Q: The target is an HTH arsR-type domain-containing protein from Arthrobacter alpinus: MCCVDRLYAKGRMMNYMPRIIRTEDPAWSDLVEAAVQALGNSVRAGVVRFLRSRPEGATKAEIRASLNILSTTLNGALDVLESTGVIKPRLRSEQGRRAIVFTLDTARCDELQQAWLDYVSGN

The starting binder is a nanobody, numbered sequentially: EVQLVESGGGLVQAGGSLRLSCVASGITVETASLAWYRQPPGNERDWVATIFLKYTSYADSVKGRFTVSRDNAKNTLYLQMNSLEPEDTATYYCWDRNNEIWGQGTLVTVSS

Predicted starting complex, target first:
Amino acid sequence: MCCVDRLYAKGRMMNYMPRIIRTEDPAWSDLVEAAVQALGNSVRAGVVRFLRSRPEGATKAEIRASLNILSTTLNGALDVLESTGVIKPRLRSEQGRRAIVFTLDTARCDELQQAWLDYVSGN
Amino acid sequence: EVQLVESGGGLVQAGGSLRLSCVASGITVETASLAWYRQPPGNERDWVATIFLKYTSYADSVKGRFTVSRDNAKNTLYLQMNSLEPEDTATYYCWDRNNEIWGQGTLVTVSS
Repeated sequence: MCCVDRLYAKGRMMNYMPRIIRTEDPAWSDLVEAAVQALGNSVRAGVVRFLRSRPEGATKAEIRASLNILSTTLNGALDVLESTGVIKPRLRSEQGRRAIVFTLDTARCDELQQAWLDYVSGN
Repeated sequence: EVQLVESGGGLVQAGGSLRLSCVASGITVETASLAWYRQPPGNERDWVATIFLKYTSYADSVKGRFTVSRDNAKNTLYLQMNSLEPEDTATYYCWDRNNEIWGQGTLVTVSS
């Protein structure tokens, strides 16, 4: 094991960056934390941006093709986006075919974007 | 191969409590990205709660009333539902995002 684990001492090593020291910043709410988790990485932001233009949603394969990324990279992003409530799975049935698509919860996404803007504005 | 089986649904009066279980096989609950969703009659499936590693998140409509948790030894995900309201009536689904697997659902009916 290398020293990387000590550099990520708060256990938020990959897509879960360490929080700013929480006990010293009461403005760092759970909502602000969710905003950073959902949008603080280029892949996750890219997924959100792609889905925002597609109210009907997209399959994992469609998202992967659009962003031109590996399936394992997309899985990590989807883990975070679903755990923060930004995306939802949906069953889409059409003409006898069923597919699982991921849709953006626009209200949740707007809420997180606003929470981040409020935080960095000092509000 | 991956299978999620929900149980624990039933009829409960408003103000009551219920605990749902989702027994998993083919995955390890401790490290999986798992969620509870619910589908009220005639409506879309809505997010309820998510657990991933040490993080949990809740929809505003259930925050403070519902608690998601897991028992790694039993490979089981739980949803503790307290202070139930008629609008909580829905079929509740366990969801594994990485394998894109839903459980079959368990019906919760909250009567006035």

A: All structures and effects on binding here are a model's predictions, plausible guesses rather than measurements.

Q: How does predicted affinity change with S57D, in the binder's CDR2?

A: It falls. Ser57 hydrogen-bonds to the backbone of target Ser83, whereas the variant has no reliable pose. Aspartate may fail because it cannot donate that bond.

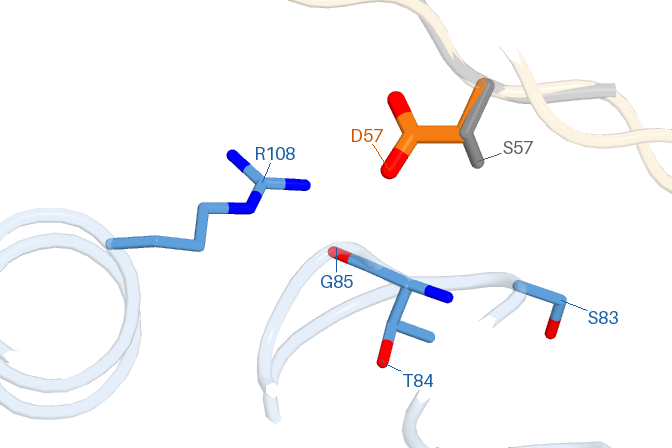
S57D near target Ser83 and Thr84, with the old side chain gray, the new one orange and target residues blue. Here and below, any dashes link polar atoms that lie close in one sampled model; the text goes by what most predictions agree on, which may be fewer bonds.

Q: Which way does affinity move with E100N, in CDR3?

A: Downward, in the prediction. Glu100 only grazes target Lys60, Ile100 and Phe102, yet with asparagine the placement becomes uncertain. Losing a negative charge near that lysine may matter.

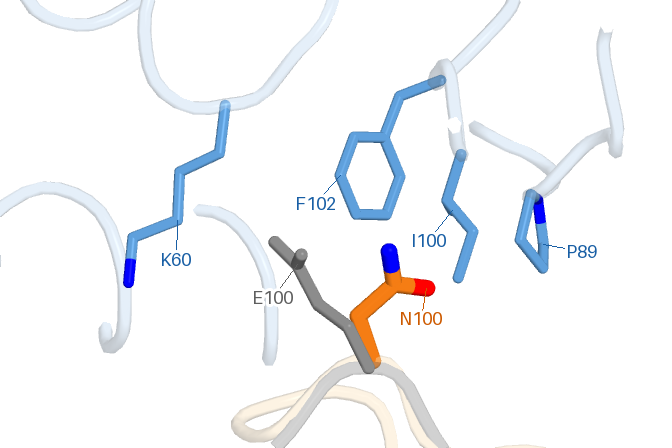
E100N with target Lys60, Ile100 and Phe102.

Q: Rank T50F, in CDR2, against the starting design.

A: The variant is predicted to bind more strongly and becomes the template for further changes. Thr50 rests against target Ser83, while the phenylalanine lies against Glu82 in a shifted pose. The ring may bury more surface, although binder Arg97 loses its hydrogen bond to the backbone of target Asn75.

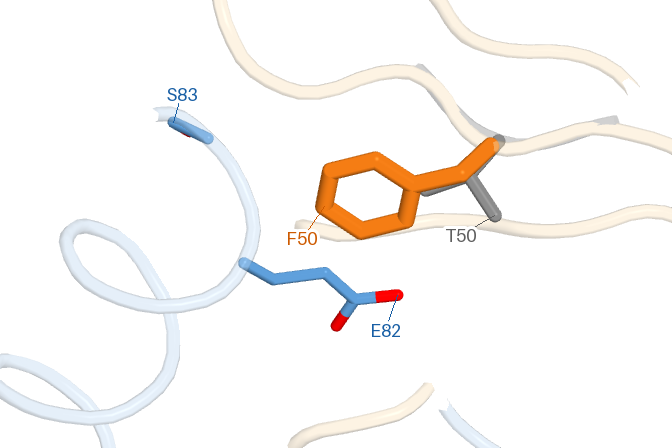
T50F with target Glu82 and Ser83.

Q: Is R97G+E100G, in CDR3, worth synthesizing for tighter binding?

A: No, it is expected to bind far worse. In the template, Arg97 forms salt bridges with target Asp79 and Glu82 and touches Leu78 and Phe102, while Glu100 pairs with target Lys60. Glycines remove both charges and may loosen the loop, and no dependable pose remains. The blame cannot be divided.

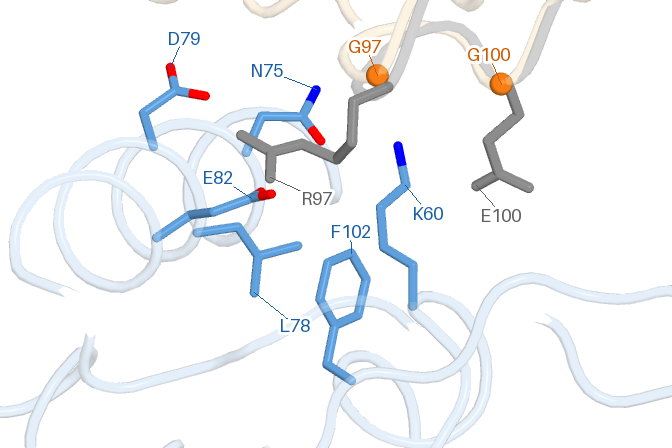
R97G+E100G with target Lys60, Asp79 and Glu82.

Q: What does W95R, also in CDR3, do to affinity?

A: Predicted affinity falls sharply. Trp95 lies against target Ile100, and the arginine variant cannot be placed with confidence. A flexible, charged side chain is probably a poor partner for this hydrophobic spot.

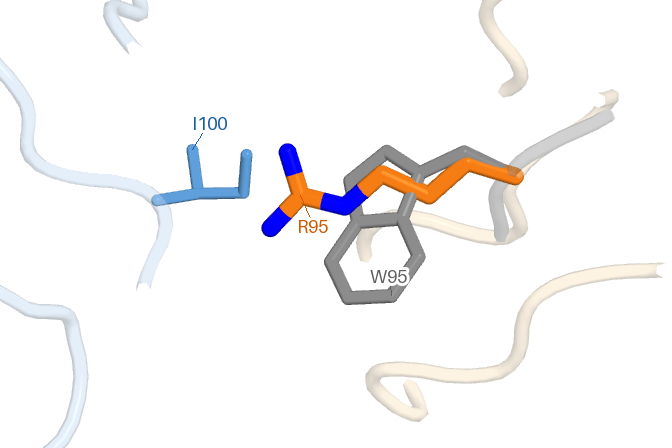
W95R with target Ile100.

Q: Where does affinity go with F50T+L53Y, in CDR2?

A: Far upward, by the model, and this becomes the template. Phe50 only leans on target Glu82; the restored threonine hydrogen-bonds to it and also touches Ser83. The pose shifts, bringing binder Ser33, Trp47 and Tyr55 against target Asp79, Lys88 and Gln37 respectively, while Glu100 loses its salt bridge.

This variant differs from the start only by L53Y, so the gain over the start traces to that change. Contacts do not explain it directly: Leu53 brushes target Tyr16, and Tyr53 has no lasting partner.

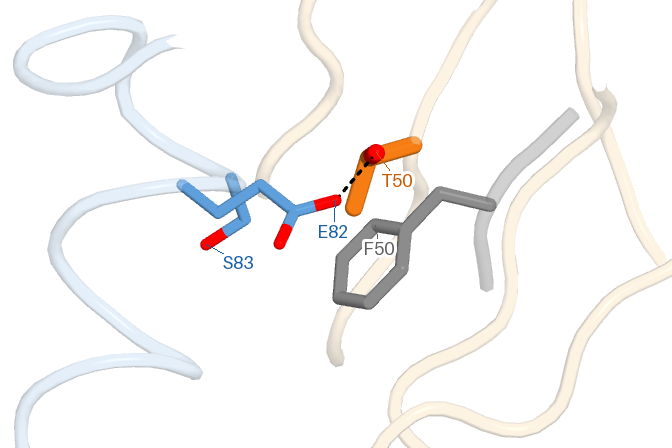
F50T with target Glu82 and Ser83.

Q: Which binds more strongly, the template or T31D+F52G, spanning CDR1 and CDR2?

A: The template, by a wide predicted margin. Phe52 covers target Asp79 and Val80, but glycine hardly reaches Asp79. The pose shifts, and binder Trp47 leaves target Lys88. Position 31 makes no stable contact either way, so the missing ring is the likelier cause, though it is not isolated.

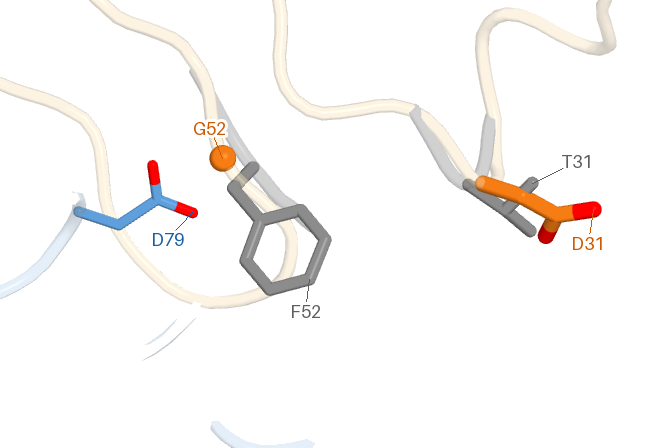
T31D+F52G with target Asp79.

Q: Would T50L be worth making?

A: No, its predicted binding is far worse. Thr50 hydrogen-bonds to target Glu82, which leucine cannot do, and the pose becomes unreliable. Since phenylalanine outranks threonine in the earlier Leu53 design, what suits position 50 probably depends on the surrounding loop and pose.

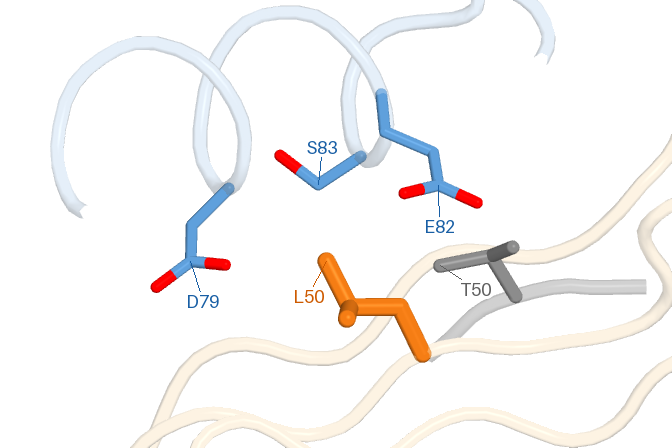
T50L with target Asp79, Glu82 and Ser83.

Q: Describe the effect of Y53F+W95L on affinity.

A: Predicted affinity drops steeply. Leucine scarcely reaches target Ile100, where Trp95 sits snugly, and binder Tyr37 loses contact with target Pro89. Neither ring at position 53 holds a steady contact. The smaller side chain at 95 is a plausible cause, but the lost hydroxyl may contribute.

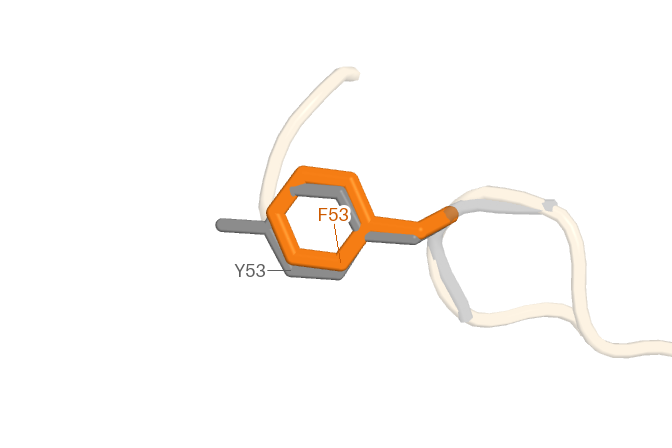
Y53F, with no target residue close enough to be drawn.

Q: Which direction does F52L+Y53P take it?

A: Far downward, in the prediction. Leu52 keeps target Asp79 but trades Val80 for Glu82, and Pro53 just grazes Asp79. In the shifted pose, binder Tyr37 and Trp47 leave target Pro89 and Lys88. Either the lost rings or proline's constraint on the backbone could be responsible.

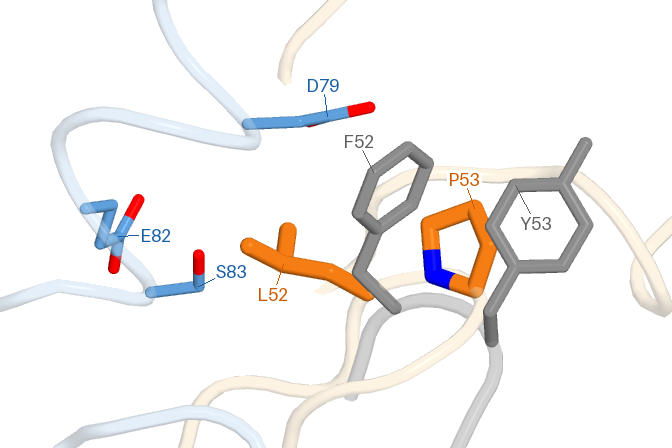
F52L+Y53P with target Asp79, Glu82 and Ser83.

Q: How does Y55I, in CDR2, rank against the template?

A: The template is predicted to bind far more strongly. Tyr55 lies across target Gln37, Ser83 and Thr84, while isoleucine yields no trustworthy pose. A short, branched side chain probably cannot span these two helices as a flat ring does.

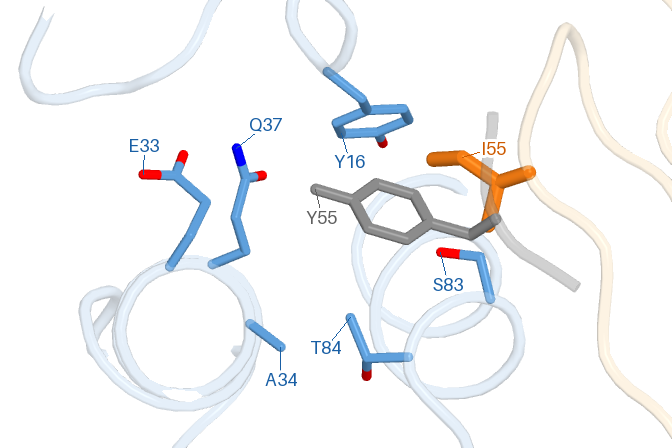
Y55I with target Gln37, Ser83 and Thr84.

Q: Is R97W worth synthesizing?

A: No, it is expected to bind much worse. Arg97 bridges target Asp79 and Glu82, hydrogen-bonds to the Asn75 backbone and touches Leu78. With tryptophan, the model finds no convincing placement. This single change suggests that bulk cannot replace positive charge at the acidic patch.

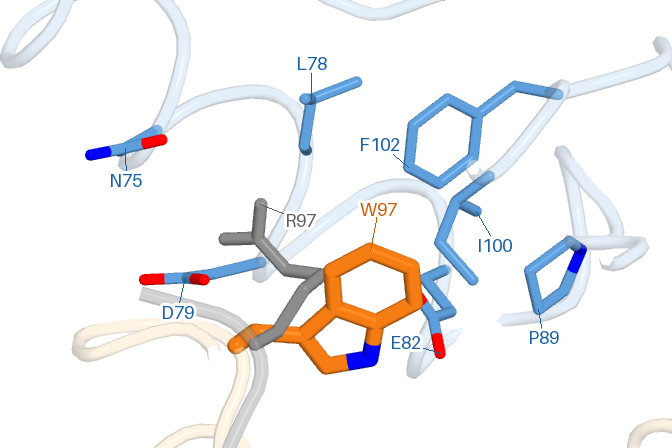
R97W with target Asn75, Leu78, Asp79 and Glu82.

Q: What happens to affinity with T50Y+Y53A?

A: Predicted affinity falls a long way, and the pose is uncertain. The variant gives up both Thr50, with its hydrogen bond to target Glu82, and the ring of Tyr53, which may support the loop. Their effects cannot be separated.

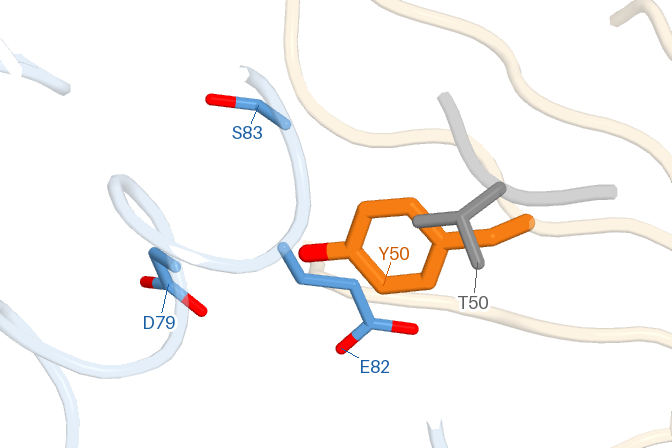
T50Y with target Asp79, Glu82 and Ser83.

Q: Which way does it move with Y55F+N98K, spanning CDR2 and CDR3?

A: Upward, by the model, making this the template. Phe55 keeps tyrosine's contacts with target Gln37, Ser83 and Thr84 and adds Glu33 and Ala34. Binder Thr56 gains a backbone-to-backbone hydrogen bond with target Ser83. Lys98 has no steady partner, giving up Asn98's hydrogen bonds to target Asn75 and Asp79. Better seating of the ring may outweigh that loss, but neither change is tested alone.

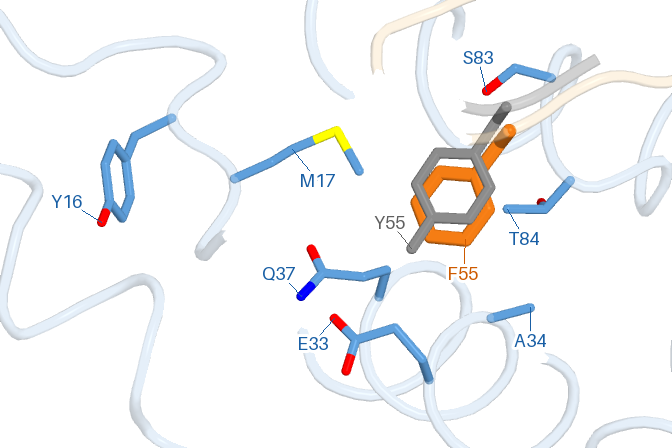
Y55F with target Glu33, Ala34, Gln37, Ser83 and Thr84.

Q: Rank Y58Q, in CDR2, against the template.

A: Their predicted affinities look equivalent, so the template stays. Tyr58 hydrogen-bonds through its backbone to target Lys88, while glutamine makes no lasting contact. Binder Asp60 gains a salt bridge to that lysine, which may compensate.

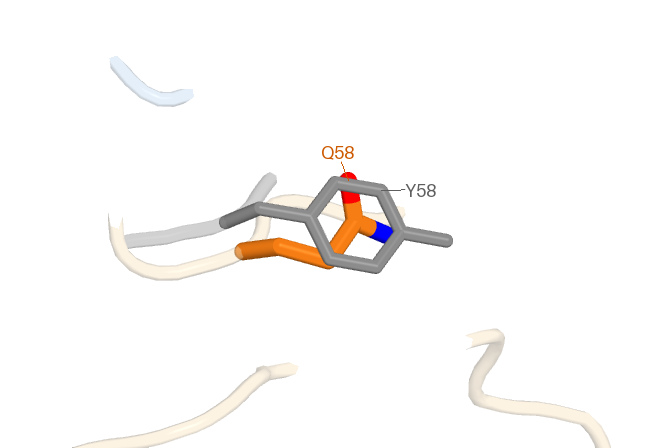
Y58Q, with no target residue close enough to be drawn.

Q: Is S57W+W95V worth making?

A: No, predicted binding is far worse, with no credible pose. Ser57 hydrogen-bonds to the backbone of target Glu82 and nestles against Ser83, where tryptophan probably lacks room. Valine may also fall short of target Ile100, which Trp95 reaches. Either change could account for the loss.

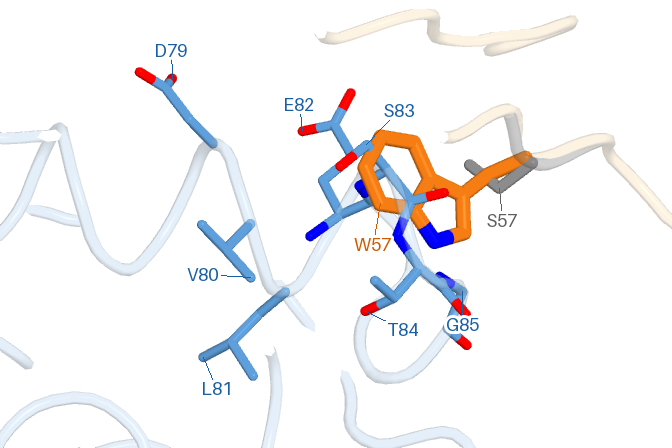
S57W with target Glu82, Ser83 and Thr84.

Q: How does affinity respond to T28S+T56S, in CDR1 and CDR2?

A: Predicted affinity holds about steady, and the template is kept. Position 28 has no stable target contact either way. Ser56 retains threonine's bond to target Ser83, presumably because it runs between backbones.

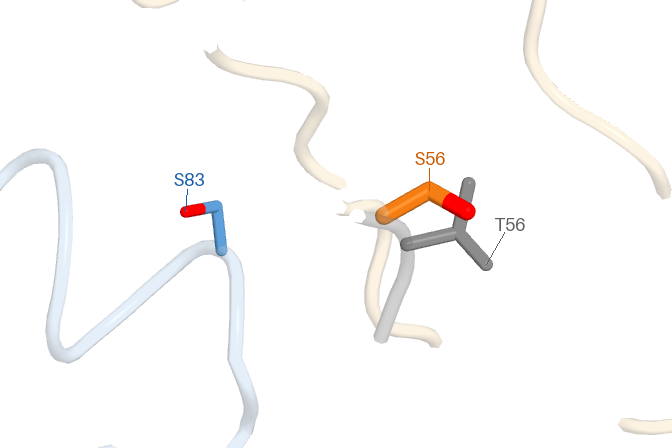
T56S with target Ser83.

Q: Which design is best overall?

A: The one carrying L53Y+Y55F+N98K, predicted to bind far better than the start, with a confidently modelled interface: EVQLVESGGGLVQAGGSLRLSCVASGITVETASLAWYRQPPGNERDWVATIFYKFTSYADSVKGRFTVSRDNAKNTLYLQMNSLEPEDTATYYCWDRKNEIWGQGTLVTVSS

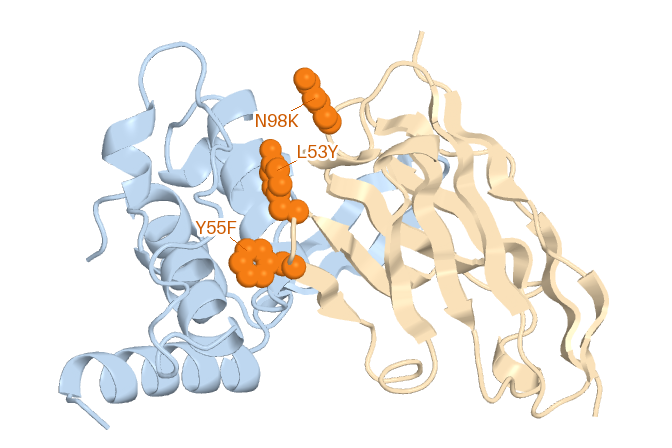
The final complex, with the target pale blue, the binder pale orange and side chains that differ from the start as orange spheres.

Q: What does this target want from a binder?

A: The predictions favor a binder centered on the target helix bearing Asp79, Glu82 and Ser83. Binder Arg97 supplies positive charge to the two acids, while small hydroxyl side chains at binder positions 33, 50 and 57 hydrogen-bond along the helix.

Around them, the predictions favor aromatic rings: Phe52 on target Asp79 and Val80, Phe55 between target Ala34 and Thr84, Trp95 on target Ile100, and framework Trp47 on target Lys88 and Pro89, though Trp47 is never varied. Tyr53 appears to help indirectly. Binder positions 28, 56 and 58 tolerate the changes tried.

The changes to avoid are removing the charge at 97, losing the ring at 55 or 95, placing aspartate at 57, and putting leucine at 50 alongside Tyr53. Shrinking Phe52 or enlarging Ser57 also looks risky, although that evidence comes only from paired changes.